# Shaping a minibinder against a hemerythrin-like protein

Our target was a hemerythrin-like domain-containing protein from Magnetospirillum sp. UT-4, possibly just one domain of it: MHSWMAGGHMVSGDLRVHWKDSFAVGDPTIDAQHKAFFEDINRLAEALDGDAPHQAAITFYRAFRRDLARHFREEEEILQATGFPDLSAHGAEHEALLASVQGMEEMLRDYPDTADLRLMLRRLFQALIEHVIGEDMRYRPYLRQGSAP

And we started from this 94-residue minibinder: MEEEKEKIIKELKELLKELEEVEKESKGSSDILMGVLYFEIGFLLFKLGGISLEEFNKIFKKAIKIKETENPEIYEKLIKIEEKLDKLRERIRR

Predicted starting complex, target first:
Amino acid sequence: MHSWMAGGHMVSGDLRVHWKDSFAVGDPTIDAQHKAFFEDINRLAEALDGDAPHQAAITFYRAFRRDLARHFREEEEILQATGFPDLSAHGAEHEALLASVQGMEEMLRDYPDTADLRLMLRRLFQALIEHVIGEDMRYRPYLRQGSAP
Amino acid sequence: MEEEKEKIIKELKELLKELEEVEKESKGSSDILMGVLYFEIGFLLFKLGGISLEEFNKIFKKAIKIKETENPEIYEKLIKIEEKLDKLRERIRR
Repeated sequence: MHSWMAGGHMVSGDLRVHWKDSFAVGDPTIDAQHKAFFEDINRLAEALDGDAPHQAAITFYRAFRRDLARHFREEEEILQATGFPDLSAHGAEHEALLASVQGMEEMLRDYPDTADLRLMLRRLFQALIEHVIGEDMRYRPYLRQGSAP
Repeated sequence: MEEEKEKIIKELKELLKELEEVEKESKGSSDILMGVLYFEIGFLLFKLGGISLEEFNKIFKKAIKIKETENPEIYEKLIKIEEKLDKLRERIRR
């Protein structure tokens, strides 16, 4: 409803994304992790607009980073077993996203007023969401052939 | 398709150079929008194959060295860069 874009430029109004069953890739582990990340991103977006204590935000962000790294590793292991042909390029995007998430953690520690970092965090989270909705869908057909329990 | 992709990569590299010039004019001051533009241009170049992962990481290090600026002229230049980037994003979707 309201945009709080300054200067008439939309940098992304609401970061919140609605999980849809159509986003599922068909592996119960990956799908559960993707759902959890959507929820975490929405909570982080709310915290960016709120008055969360700085130390609590850093602690939460650090846990998010560790969970994301674990998710990417486990996803790649599953995809390796499927024969997904673009796994190398997919993993390279994971590395770029993880490096960006780690760099943002360093900014949060070194820059105590997180309000100024809000725009960057929103754009990073947008990139993570677009990875799940777009790039991860490319491997969906390969999971149906050898889905793990 | 490949010619259009290479043309877009070249235009993104020109836009990155334009952003670097705006950074120099700021004399070490920068706006959060400058950092966002470094990230967005760099990540898009990486996804298109225009730069390596190592090159993207160097660009992102610039993006996270943010200091506030009070120069409206710098901000206006950043907005124009953002407008050019938005047009390139639309061409990529086609």

The site was a mostly helical face of the target. Its middle was nonpolar, with A96, L97, M120, L124 and A127, and around that lay charged residues such as E93, D116, R123 and E135. The binder met it mainly with helices 2 and 3.

All the structures and binding effects I'll describe were computed, and none has been tested at the bench. A script chose the swaps, always making them in the binder, on the best design so far.

## 1. F43->I

Let's begin in helix 2, where F43 lay against the target's E93, A96, L97 and A127. For the F43->I variant, we'd expect binding to be far weaker than the starting design's. No reliable bound structure emerged. Isoleucine is also hydrophobic, but it is shorter and branches near the backbone, so it probably couldn't cover the same surface as the ring.

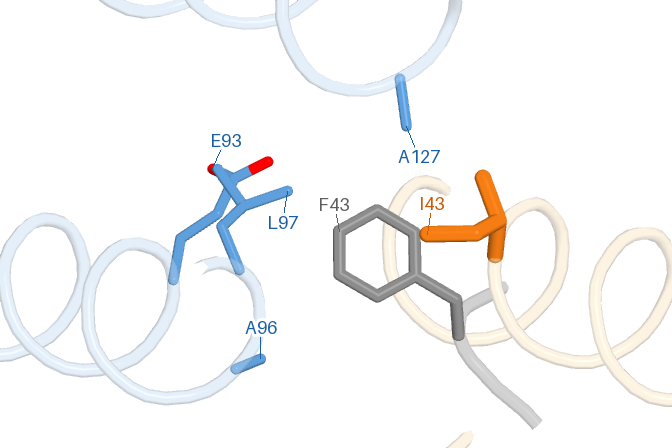
F43->I beside the target's E93, A96, L97 and A127, with the old side chain gray, the new one orange and target residues blue. These views use one predicted model apiece and draw its polar contacts as dashes; the discussion ignores those that don't recur across predictions.

## 2. G35->E

G35, also in helix 2, only grazed the target's M120. The G35->E variant showed sharply reduced binding in the prediction, and its placement became uncertain. A glycine with little contact can still mark a tight space, and I suspect this one had no room for a charged side chain beside the methionine.

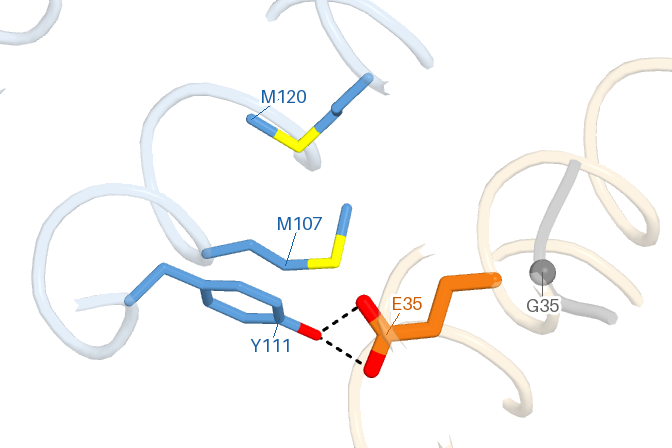
G35->E with the target's M107, Y111 and M120.

## 3. F46->G

Further along that helix, F46 rested on the target's A92, E93 and A96. With F46->G, the target was predicted to be held much more weakly. The binder had no dependable position on it. Glycine removes the whole ring and tends to loosen helices, and either could have mattered.

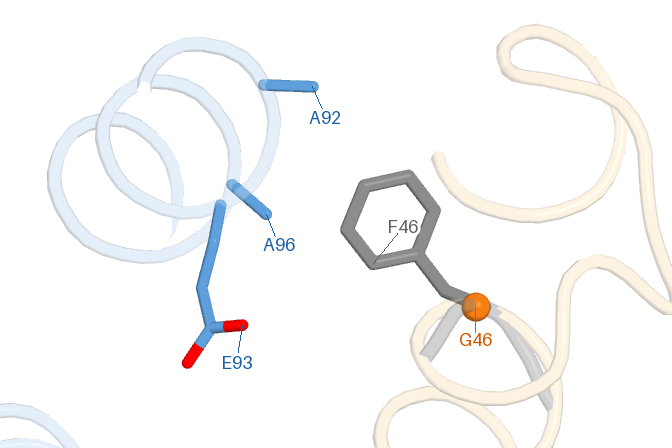
F46->G, laid onto the earlier design's pose, with the target's A92, E93 and A96.

## 4. A63->W

Over in helix 3, A63 just brushed the target's M120. Honestly, the A63->W mutant looked like a step backward in the model. The tryptophan did reach the target's M104 and M120, but the binder's F39 gave up target R123 and met S100 instead. Perhaps the added bulk disturbed its neighbors more than the new packing was worth.

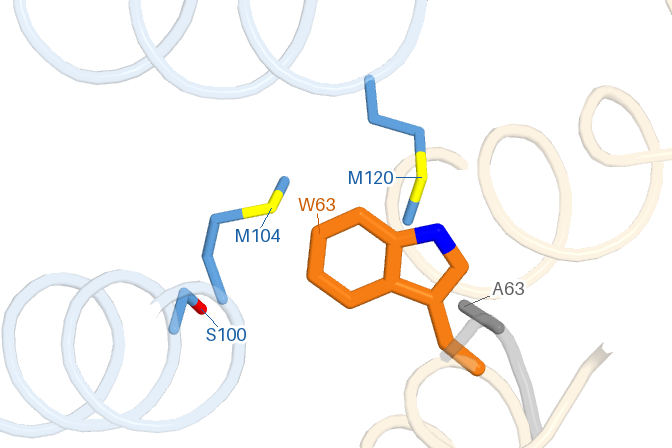
A63->W with the target's S100, M104 and M120.

## 5. E40->N and Y75->H

Here we had a pair. E40, in helix 2, leaned on the target's R123 and formed a salt bridge with it, while Y75, in helix 4, skimmed the target's A6 and G7. With E40->N and Y75->H, predicted affinity fell far below that of the best design so far. No convincing complex formed. Neutral asparagine cannot keep a salt bridge, which is a plausible cause, though the histidine may have contributed.

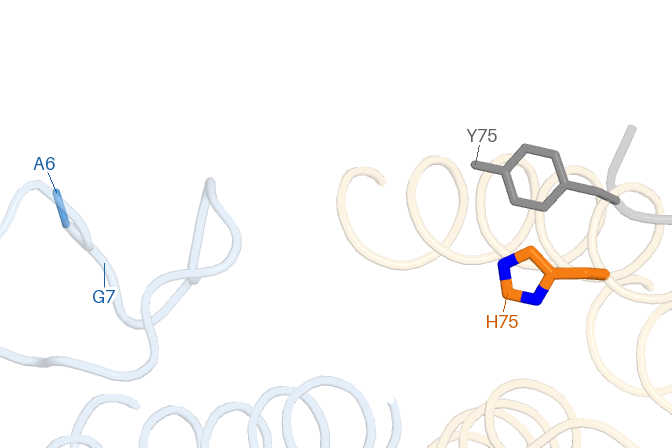
Y75->H with the target's A6 and G7.

## 6. I64->E

I64, in helix 3, sat against the target's G103 and M107. The I64->E variant was predicted to lose a great deal of affinity, and we got no trustworthy arrangement of the two chains. A carboxylate is likely a poor match for that nonpolar patch, especially with the target's acidic E106 nearby.

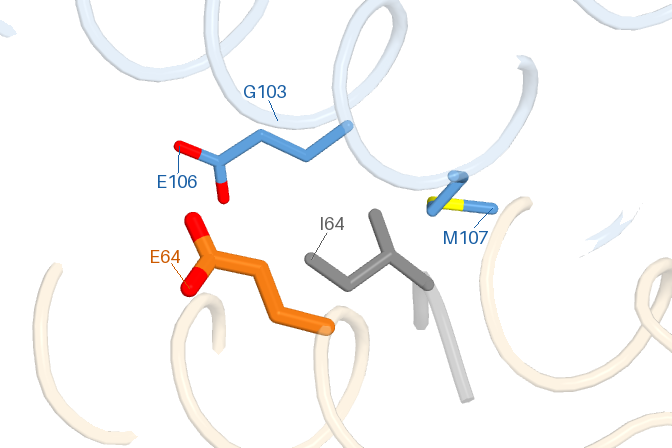
I64->E with the target's G103, E106 and M107.

## 7. E68->P

Now to the loop after helix 3, where E68 sat close to another negative charge, the target's D116. For the E68->P variant, we'd expect binding to be far stronger than the starting design's. The proline nestled against the target's Y111 and D116, although binder I32 lost touch with D116, and binder F39 with R123. Removing the repulsion probably helped, and proline may also have stiffened the loop. This became the best design so far.

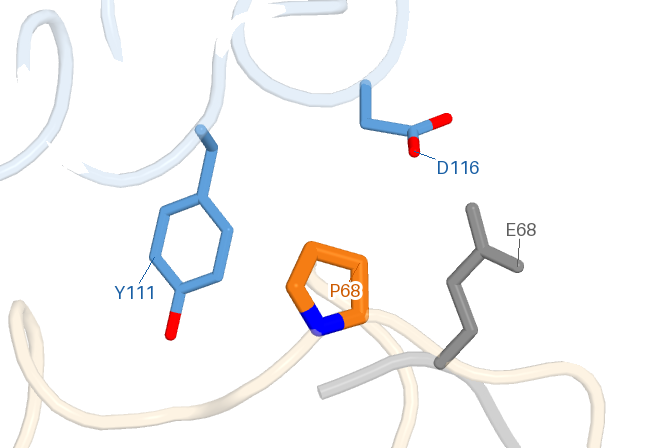
E68->P with the target's Y111 and D116.

## 8. V36->I and F39->M

Back in helix 2, V36 now touched the target's L119, M120 and R123, and F39 touched its L124 and A127. The variant with V36->I and F39->M showed greatly reduced binding in the model, which couldn't place it with confidence. The isoleucine may have crowded its space, or flexible methionine may have been a poor substitute for a ring. We can't separate the two.

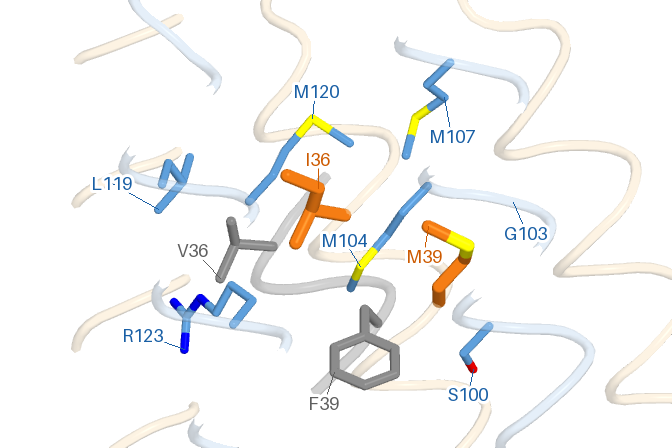
V36->I and F39->M with target residues including M104, L119, M120 and R123.

## 9. V36->L and F43->L

This trial put leucine at V36, over the target's L119, M120 and R123, and at F43, over its E93, A96, L97 and A127. With V36->L and F43->L, the target was predicted to be held far more weakly. No well-defined complex came out. That fits a need for the ring at 43, as the earlier isoleucine suggested, but a larger residue at 36 could also have hurt.

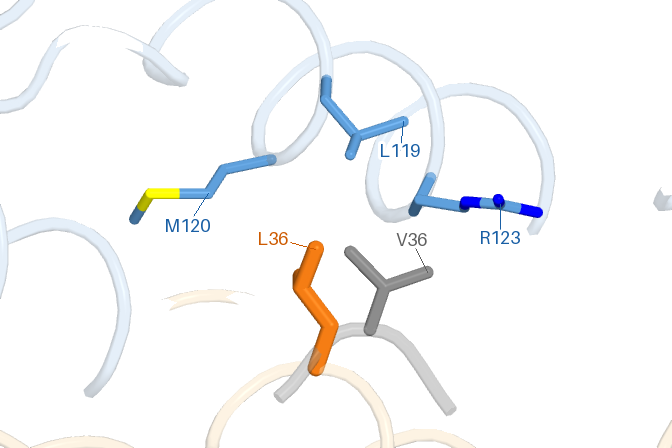
V36->L with the target's L119, M120 and R123.

## 10. F39->W and E82->D

F39 lay on the target's L124 and A127, and E82, in helix 4, by now had a salt bridge to its R123. Honestly, the mutant with F39->W and E82->D looked like an improvement in predicted binding.

The tryptophan kept the old partners, spread onto the target's S100, M104 and R123, and hydrogen-bonded to S100. D82 kept the salt bridge. The binder also shifted: its I32 reached target D116 and M120, and its F60 reached A99, while its E40 stopped packing on R123 and its P68 left D116. A broad ring with a hydrogen-bond donor plausibly suits this mostly nonpolar patch with a serine in it, but neither swap was tried alone. Both were carried forward.

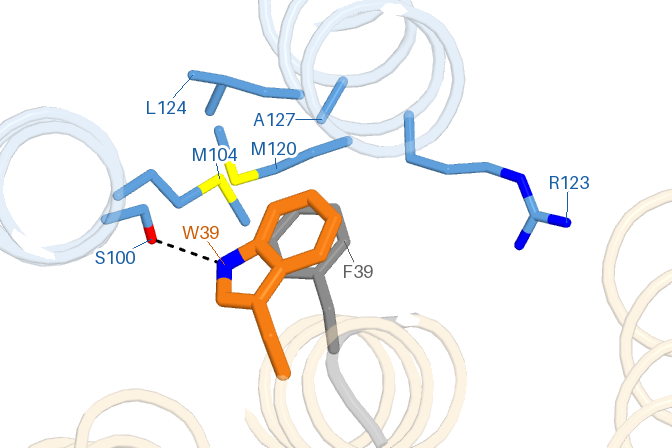
F39->W with the target's S100, M104, M120, R123, L124 and A127.

## 11. K5->R

K5, in helix 1, had no lasting contact with the target. With K5->R, computed affinity stayed about level with the best design so far. The arginine found no steady partner either, so keeping the charge away from the interface presumably changed little. We kept K5.

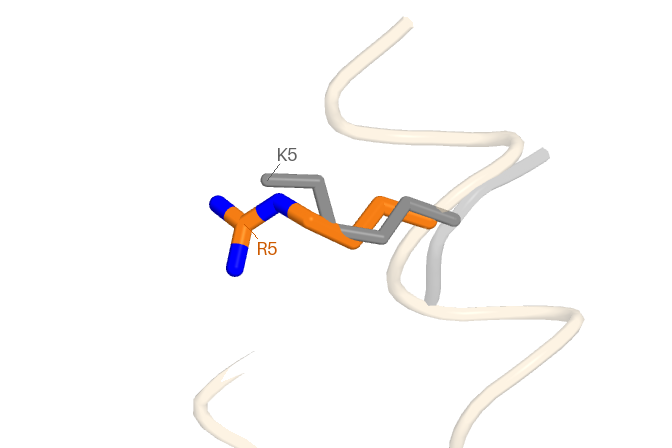
K5->R, with no target residue near enough to draw.

## 12. F46->Y and I64->H

F46 still covered the target's A92, E93 and A96, and I64 now lay on its G103 and E106. The variant with F46->Y and I64->H was predicted to lose much of its affinity, and no credible binding mode remained. Both swaps brought polar groups to positions that had been nonpolar, and either might have spoiled the fit.

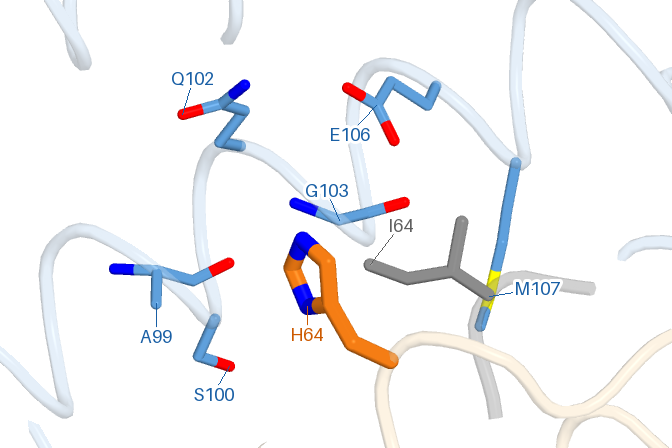
I64->H with target residues including G103, E106 and M107.

## 13. S30->G and K65->S

S30, in the loop before helix 2, made a backbone hydrogen bond to the target's Y111. K65, in helix 3, had no regular target partner. For S30->G with K65->S, we'd expect binding roughly on par with the best design so far. G30 only grazed Y111, S65 stayed clear, and the binder's D31 came near the like-charged target D116. That hydrogen bond was apparently dispensable. Neither swap was kept.

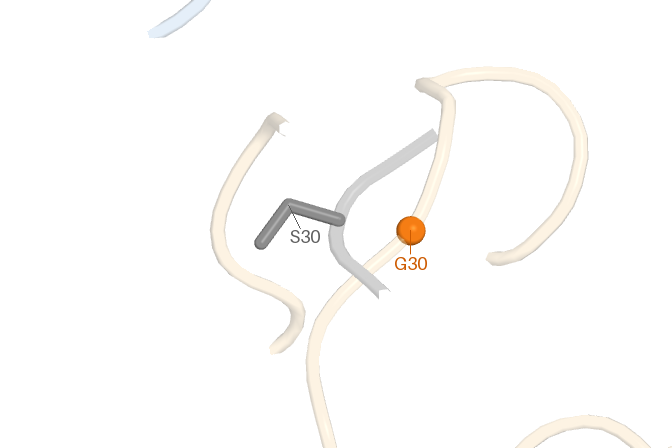
S30->G, with no target residue near enough to draw.

## 14. E40->R

This swap reversed the charge of E40, which had its salt bridge to the target's R123. The E40->R variant showed much poorer binding in the prediction. The new arginine lay against R123, positive beside positive. Elsewhere, binder R93 lost a salt bridge to target E130, and binder I32 picked up target M107 and T114. Trading attraction for repulsion is the likeliest explanation.

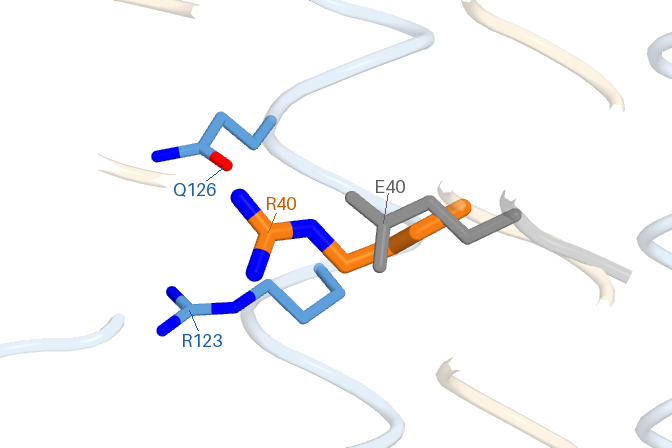
E40->R with the target's R123 and Q126.

## 15. E40->F and F46->H

Again we had E40, paired with the target's R123, and with it F46, on the target's A92, E93 and A96. With E40->F and F46->H, the target was predicted to be held more weakly. The binder shifted, F40 lay against R123, and H46 kept only A92. The binder's D86 formed a new salt bridge to R123, but that apparently didn't make up the difference. Lost charge at 40 and lost coverage at 46 could each have contributed.

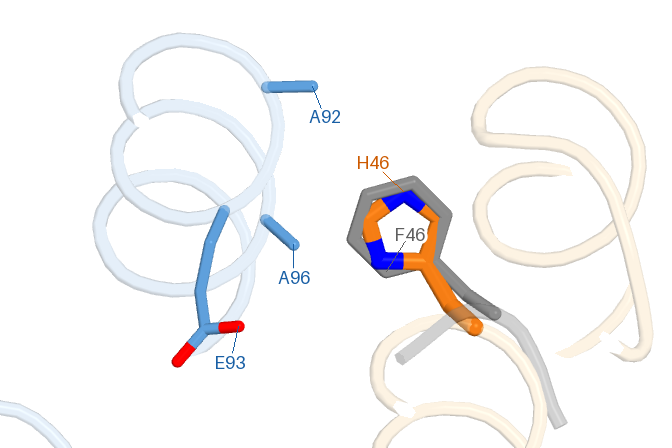
F46->H with the target's A92, E93 and A96.

## 16. R94->Q

R94, at the binder's C-terminus, made no persistent contact with the target. Honestly, the R94->Q mutant looked like a wash in the model. Glutamine made no steady contact either, and binder D31 again sat near target D116. The terminal side chain seemed to matter little, and R94 stayed.

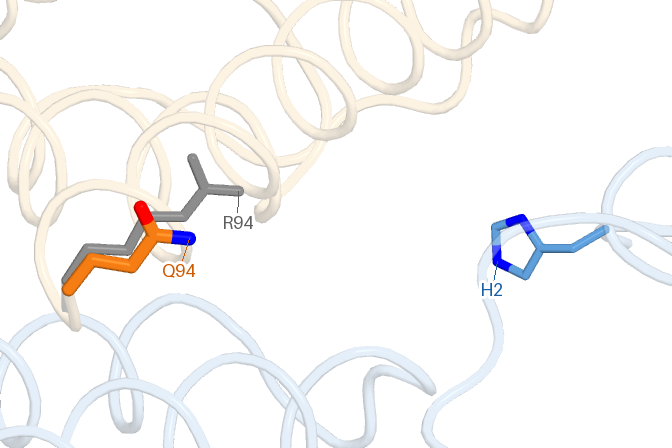
R94->Q with the target's H2.

## 17. D31->R

What about D31 itself? In the best design so far, this loop residue had no stable contact with the target. With D31->R, predicted affinity declined. Yet the arginine formed salt bridges with the target's D113 and D116, so the contacts don't explain this result. New charge pairs were no guarantee of a gain.

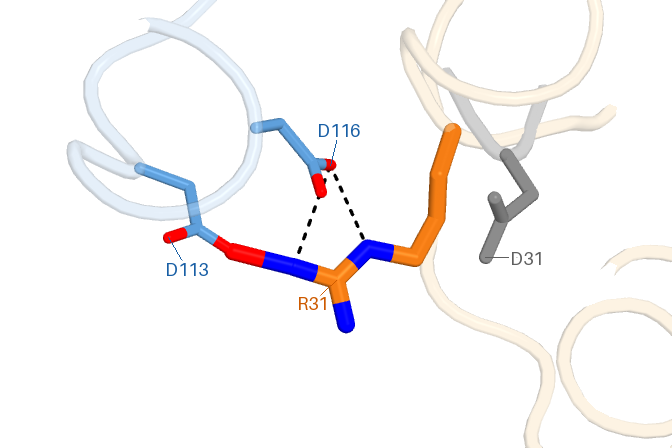
D31->R with the target's D113 and D116.

## 18. F60->L and R93->Y

F60, in helix 3, lay on the target's A99, S100 and G103. The binder's R93, near its C-terminus, touched target W4 and formed a salt bridge with target E130. The variant with F60->L and R93->Y was predicted to gain affinity. L60 kept A99 and S100 but let go of G103, and Y93 settled against the target's Q126 and E130. Leucine may have fitted more easily near the binder's bulky W39, or tyrosine may have packed better on the rim. We can't assign the credit, and both were kept.

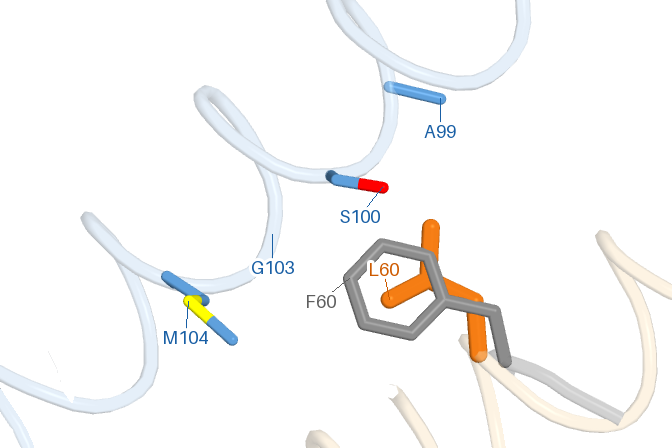
F60->L with the target's A99, S100, G103 and M104.

## What this target wants from a binder

That last variant was the best overall, carrying F39->W, E68->P, F60->L, E82->D and R93->Y. Its interface was modeled with confidence, and its predicted binding was far better than at the start.

Here is its sequence: MEEEKEKIIKELKELLKELEEVEKESKGSSDILMGVLYWEIGFLLFKLGGISLEEFNKILKKAIKIKPTENPEIYEKLIKIDEKLDKLRERIYR

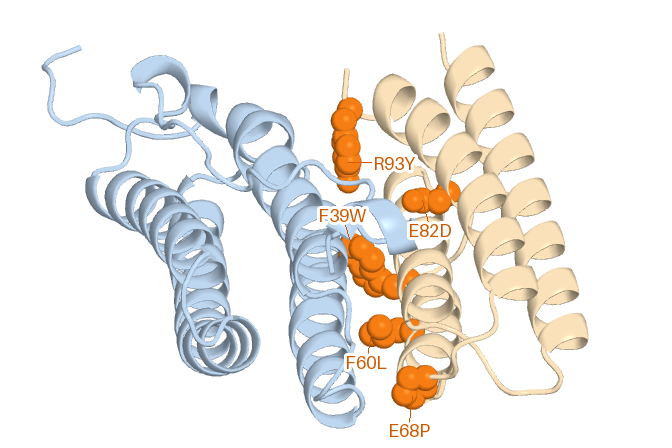
The whole final complex, with the target pale blue, the binder pale orange and the side chains changed from the start as orange spheres.

So what did the predictions favor? Above all, a row of aromatic rings on the binder's helix 2. F43 and F46 covered the surface around the target's A96, and every variant replacing either fared worse. W39, introduced together with D82, spanned target M104 to A127 and hydrogen-bonded to S100. Nonpolar binder residues surrounded this row: I32 and V36 over the target's M120, and L53, F56, L60 and I64 along the target helix from E95 to E106.

At the edges, the predictions favored acidic side chains at binder positions 40 and 82 facing the target's R123. The binder's K47 paired with target E93 and E135, though it was never varied. The largest single gain came from proline in place of glutamate at binder position 68, near the target's Y111 and D116.

They argued against negative charge at binder positions 35, 64 and 68, positive charge at 31 and 40, and a bulky ring at 63. Enlarging V36 was also suspect, though only tried alongside other swaps. And added contacts alone weren't enough, since W63 and R31 both made new ones and both lowered predicted binding.